Student: The target is a UspA domain-containing protein from unclassified Betaproteobacteria.

Target sequence: MYRKIMVVTFGTELSNKAVKEAARLAHSVGAKLLILHVRSPLDVPDHADGGALSRLGEERIMDEIYDQERKLLEGAVGIAASFGVEAETAFIADLAAHEAIVRVCQEQQCDLIVMATRIHRAIPGFLVQSQTQKVLAKTSTPVLVVR

Starting minibinder: MVFNNGIDLEKLKELVKAIVNGSKDKEDAKEKLSKNIKKLDEEEFEKLIDELLKEAEKSKKPIKIRFLIRTMREVYKRANQ

All structures and outcomes here are computed by modelling the complex, rather than measured.

Mutating the binder's methionine 72 to arginine and arginine 78 to tyrosine: good idea or bad idea for binding?

Tutor: Bad idea; predicted binding drops sharply, and the model cannot place the binder reliably. Met72 only grazed the target's Leu95, but Arg78 formed a salt bridge with the target's Asp94 and a hydrogen bond to its Ala93 backbone. Tyrosine lacks the charge for that bridge, a plausible cause, though Arg72 may also contribute.

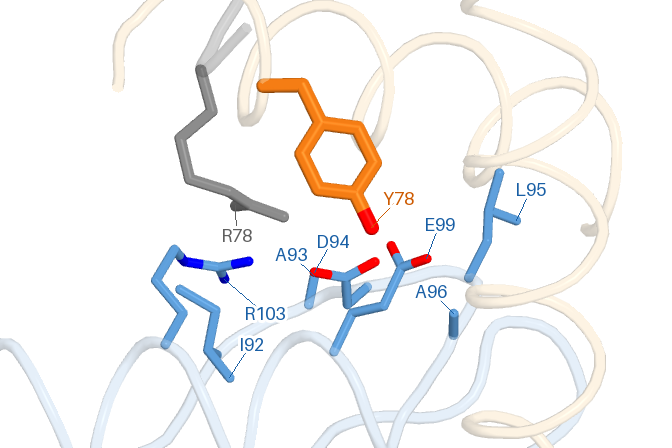
Arginine 78 to tyrosine, overlaid on the earlier pose near the target's Ala93, Asp94 and Arg103, with the old side chain gray, the new one orange and target residues blue. Dashes in these pictures mark polar contacts in a single prediction; the text follows the consensus of the predictions, so the two can differ.

Student: Any binding benefit from lysine 30 to asparagine with arginine 66 to valine?

Tutor: None; the pair is a predicted liability. Asn30 still lies against the target's Leu95. Val66 keeps contact with the target's Glu58 and removes a charge near its Arg55, but also gives up any attraction to that glutamate. These contacts don't clearly explain the loss.

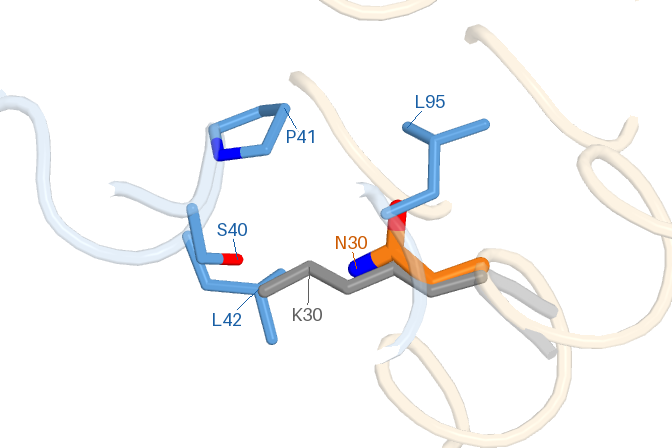
Lysine 30 to asparagine, beside the target's Leu42 and Leu95.

Student: Is the candidate with serine 34 to tyrosine and arginine 78 to aspartate a stronger binder than the reference?

Tutor: No, it is predicted to be far weaker, with no dependable placement. Tyrosine may crowd the target's Leu95, where the small Ser34 fitted, and aspartate would face the target's Asp94 with a like charge. Both Arg78 replacements fare badly, suggesting that it matters, though neither comes alone.

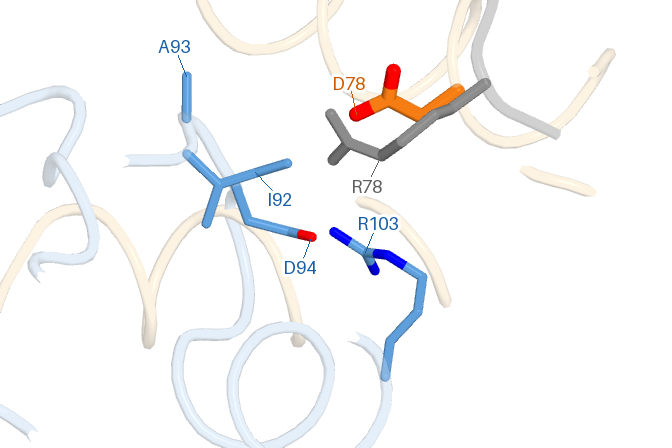
Arginine 78 to aspartate, superimposed on the earlier pose near the target's Asp94 and Arg103.

Student: Are glutamate 27 to tryptophan and lysine 64 to aspartate bad news for binding?

Tutor: Yes, modelled binding suffers badly, and the binder's position becomes uncertain. Glu27 hydrogen-bonded to the target's Gln131, a polar spot that may not suit a bulky ring. Lys64 rested on the target's Val44 and made a backbone hydrogen bond to its Asp49, which an aspartate could repel.

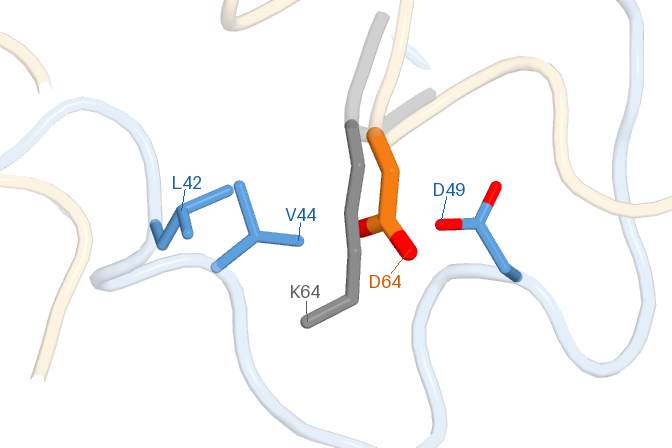
Lysine 64 to aspartate, overlaid on the earlier pose beside the target's Val44 and Asp49.

Student: After phenylalanine 67 to isoleucine and glutamate 74 to aspartate, does binding go down?

Tutor: Yes, predicted binding goes down a long way. Phe67, on the binder's fourth helix, lay against the target's Val44, Met62 and Ile65. Ile67 trades Ile65 for Pro45 and Ile61, while residue 74 stays marginal. The whole binder shifts, separating its Ile19 from the target's Leu42 and its Lys30 from Leu95. Either mutation could drive that movement.

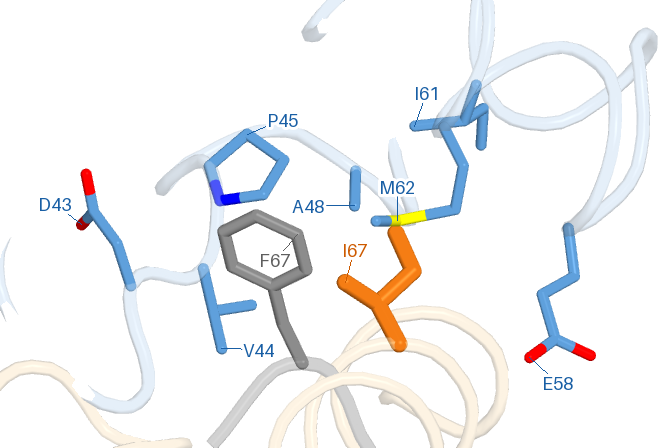
Phenylalanine 67 to isoleucine, among the target's Val44, Pro45, Ile61 and Met62.

Student: What about phenylalanine 67 to arginine with leucine 68 to asparagine: good idea or bad?

Tutor: Bad; expected binding falls steeply, and no trustworthy arrangement emerges. Phe67 occupied a hydrophobic patch, and Leu68 covered the target's Pro41. Burying charged or polar groups there would strip away their water with little compensation, the likely problem.

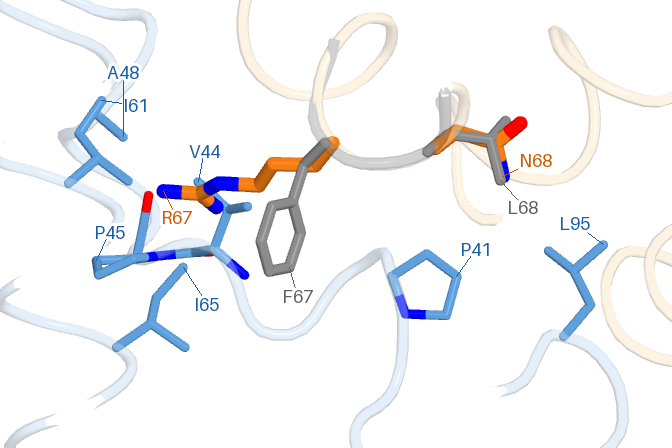
Phenylalanine 67 to arginine and leucine 68 to asparagine, superimposed on the earlier pose near the target's Pro41, Val44 and Ile65.

Student: Does binding benefit from glutamate 31 to aspartate with phenylalanine 67 to isoleucine?

Tutor: Yes, there is a predicted benefit, and this candidate becomes the reference. On the binder's second helix, the shorter Asp31 leaves the target's His98 and keeps the salt bridge to its Lys134. It also escapes the like charge of the target's Glu99, which plausibly helps. Ile67 sits against the target's Val44, Ile61 and Met62. So isoleucine can fit, and its earlier setback may reflect Asp74 or that combination. Neither mutation here earns the credit alone.

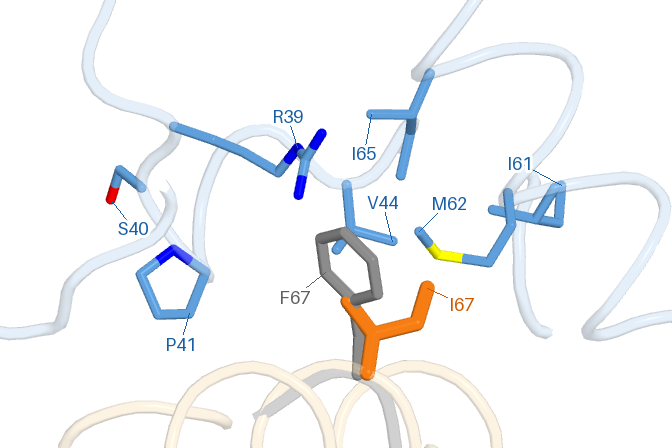
Phenylalanine 67 to isoleucine, beside the target's Val44, Ile61 and Met62.

Student: Do proline 62 to glutamate and isoleucine 67 to leucine make a stronger binder than this reference?

Tutor: No, the prediction is about equivalent, so the reference stands. Residue 62 moves from the target's Asp49 to Leu53. Leu67 loses the target's Ile61 but keeps Val44 and Met62, suggesting that either aliphatic shape serves. Asp49 loses its backbone hydrogen bond with the binder's Ile63 but gains a salt bridge with the binder's Lys64, perhaps an even trade.

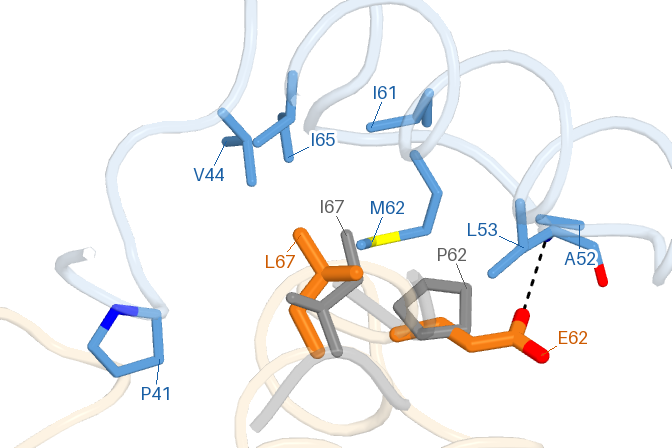
Isoleucine 67 to leucine and proline 62 to glutamate, near the target's Val44, Leu53 and Met62.

Student: Is it bad news for binding to change arginine 66 to histidine and threonine 71 to histidine?

Tutor: Yes, computed binding suffers greatly. His66 still meets the target's Glu58, but is mostly uncharged. Thr71 nestled among the target's Pro41, Ala93, Asp94 and Leu95; His71 loses Asp94 and reaches Arg39. The binder's Ile67 and Arg78 also lose the target's Ile61 and Ile92, respectively, so the ring at 71 may be wedging the helix away.

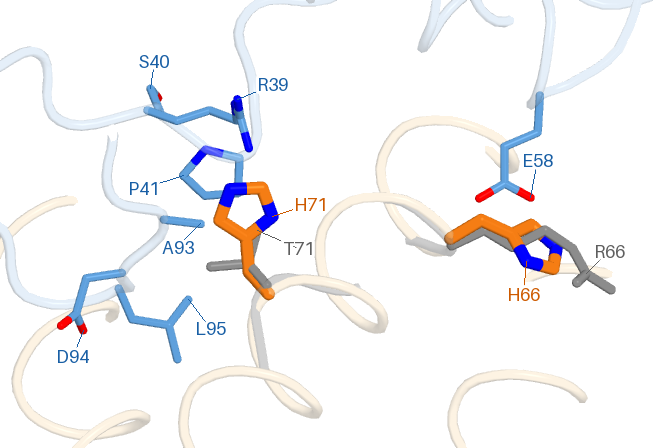
Threonine 71 to histidine and arginine 66 to histidine, near the target's Pro41, Glu58, Asp94 and Leu95.

Student: With lysine 35 to valine and lysine 61 to glutamine, does binding fall?

Tutor: No, it stays about level in the model, and neither mutation is kept. Val35 removes a positive charge near the target's Lys138 and only brushes its Glu99. Gln61, like the lysine, skims the target's Asp49. Both positions seem too peripheral to matter much.

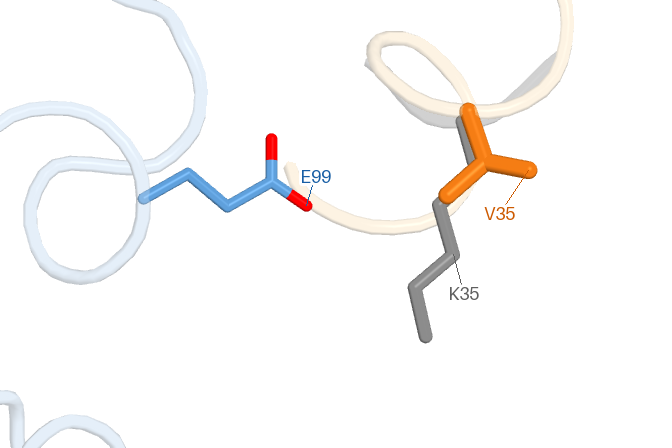
Lysine 35 to valine, near the target's Glu99.

Student: Serine 23 to aspartate plus lysine 30 to alanine: a good or bad idea?

Tutor: Good idea; predicted affinity rises, and both join Asp31 and Ile67 in the new reference. Loop residue 23 has no lasting target contact in either form. Ala30 gives up the lysine's hydrogen bond to the target's Ser40, but touches Leu42 as well as Leu95. A small nonpolar group may suit those leucines better than lysine or the earlier asparagine, though an indirect effect of Asp23 remains possible.

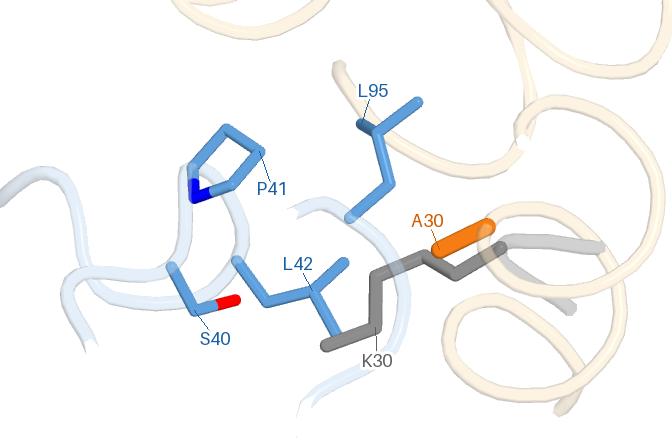
Lysine 30 to alanine, near the target's Ser40, Leu42 and Leu95.

Student: Is there any binding benefit in isoleucine 63 to arginine with valine 75 to threonine?

Tutor: None; it is a liability in the model. Ile63 fitted among the target's Ala48, Asp49, Ser54, Gly57, Glu58 and Ile61. Arg63 adds a hydrogen bond to the Ala48 backbone but loses Ser54, Glu58 and Ile61. Thr75 stays against the target's Asp94 and Leu95, adding a hydrogen bond to the latter's backbone. The new bonds apparently don't repay the poorer fit.

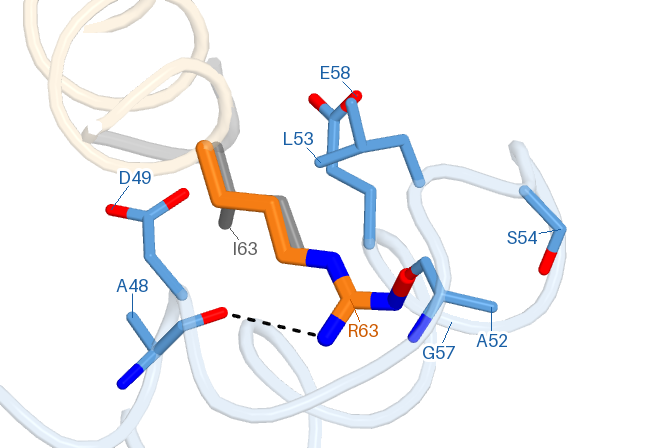
Isoleucine 63 to arginine, among the target's Ala48, Asp49, Gly57 and Glu58.

Student: Is the candidate with glutamate 27 to tyrosine and arginine 66 to tyrosine stronger than the reference?

Tutor: No, its modelled binding is much weaker. Tyr27 spreads onto the target's Gln131 and Lys134 but forfeits the glutamate's hydrogen bond to Ser130. The binder's Tyr66 reaches the target's Ile61, which Ile67 loses, and the salt bridge from the binder's Lys38 to the target's Glu99 breaks. The rings may be displacing more useful interactions.

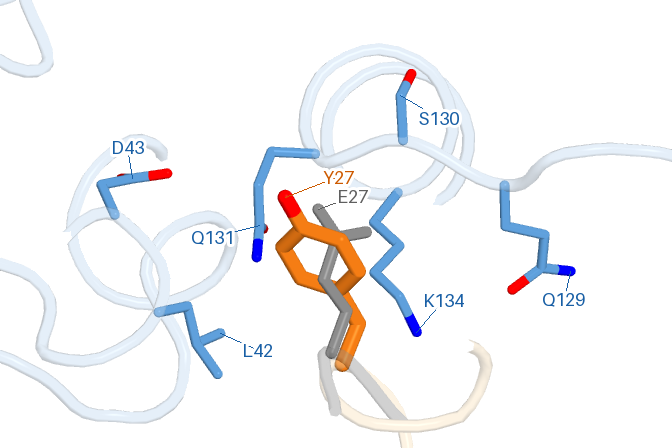
Glutamate 27 to tyrosine, near the target's Leu42, Ser130, Gln131 and Lys134.

Student: Do asparagine 5 to glycine and isoleucine 63 to threonine spell bad news for binding?

Tutor: No, the predicted news is neutral, and the reference is unchanged. Residue 5 makes no steady target contact. Thr63 loses the target's Ser54 and Gly57, but stays against Ala48, Glu58 and Ile61 and adds hydrogen bonds to Asp49 and the Ala48 backbone. Given the arginine result, a compact, branched shape may matter more here than being strictly nonpolar.

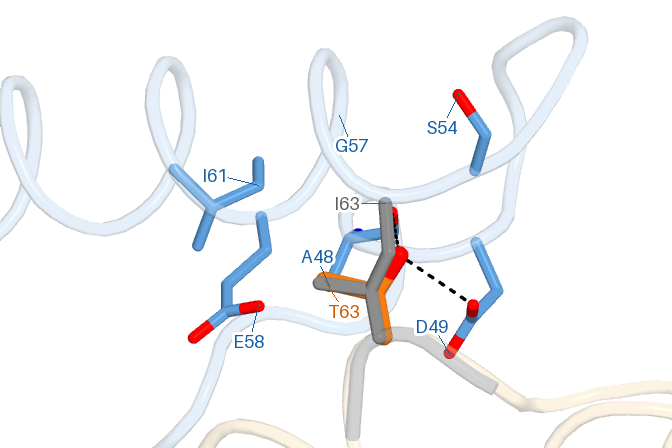
Isoleucine 63 to threonine, among the target's Ala48, Asp49, Glu58 and Ile61.

Student: Does binding drop after aspartate 8 to serine and leucine 15 to histidine?

Tutor: No, computed binding stays level, and neither is adopted. Position 8 is in a loop and 15 in the binder's first helix. Neither engages the target consistently before or after, which probably explains it.

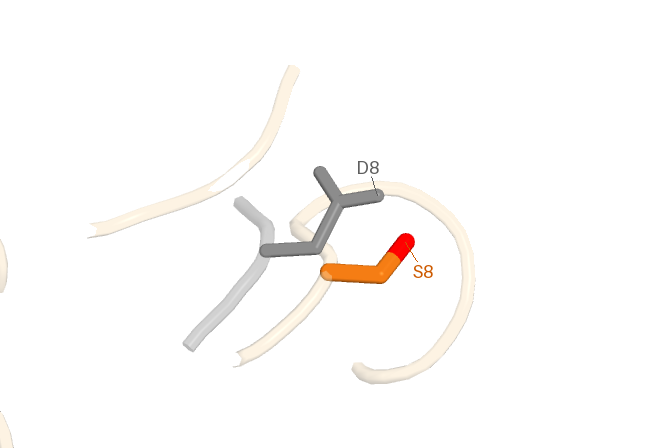
Aspartate 8 to serine, with no target residue near enough to draw.

Student: And methionine 1 to glutamine with lysine 26 to alanine: good or bad for binding?

Tutor: Neither, really; predicted binding holds steady, so the reference remains. Residue 1 has no regular target contact. Ala26 largely gives up the lysine's contact with the target's Leu42, while the binder's Glu27 gains a hydrogen bond to the target's Gln131, possibly compensating.

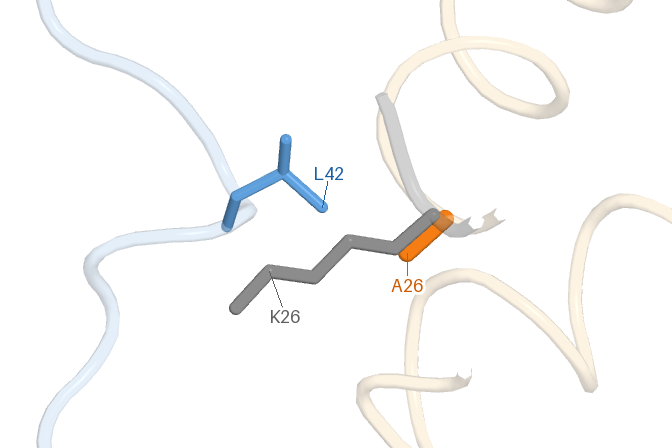
Lysine 26 to alanine, beside the target's Leu42.

Student: Which design is best overall?

Tutor: The one with serine 23 to aspartate, lysine 30 to alanine, glutamate 31 to aspartate and phenylalanine 67 to isoleucine. It is predicted to bind far better than the start, with a confidently modelled interface.

Its sequence: MVFNNGIDLEKLKELVKAIVNGDKDKEDAADKLSKNIKKLDEEEFEKLIDELLKEAEKSKKPIKIRILIRTMREVYKRANQ

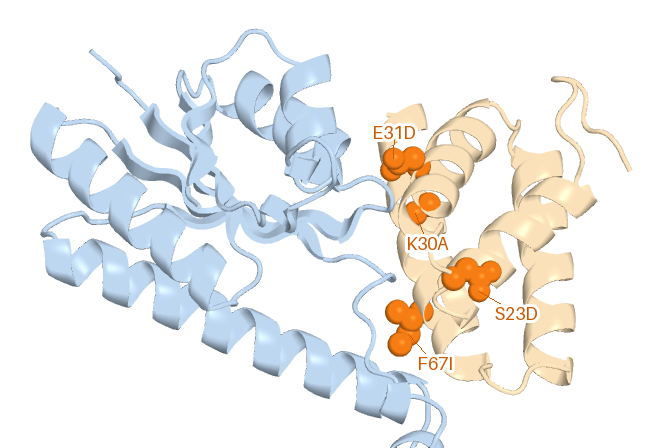
The whole final complex, with the target pale blue, the binder pale orange and the side chains that differ from the start as orange spheres.

Student: So what does this target want from a binder?

Tutor: The predictions favor two helices that combine snug hydrophobic contacts with well-placed charges, though paired mutations leave individual roles uncertain.

On the binder's fourth helix, they favor compact isoleucine or threonine at 63, and isoleucine or leucine at 67 against the target's Val44 and Met62. Leu68 covers the target's Pro41, while the modest Thr71 and Val75 meet its Leu95. Lys64 and Arg78 pair with the target's Asp46 and Asp94, and Arg66 and Arg70 face its Glu58.

On the second helix, they favor small residues at 30 and 34 against the target's Leu95, with Glu27 bonding to its Ser130, Asp31 to its Lys134 and Lys38 to its Glu99.

They argue against rings at binder positions 27, 34, 66 and 71, arginine at 63, acid at 64, polar replacements at 67 and 68 together, and giving up Arg78.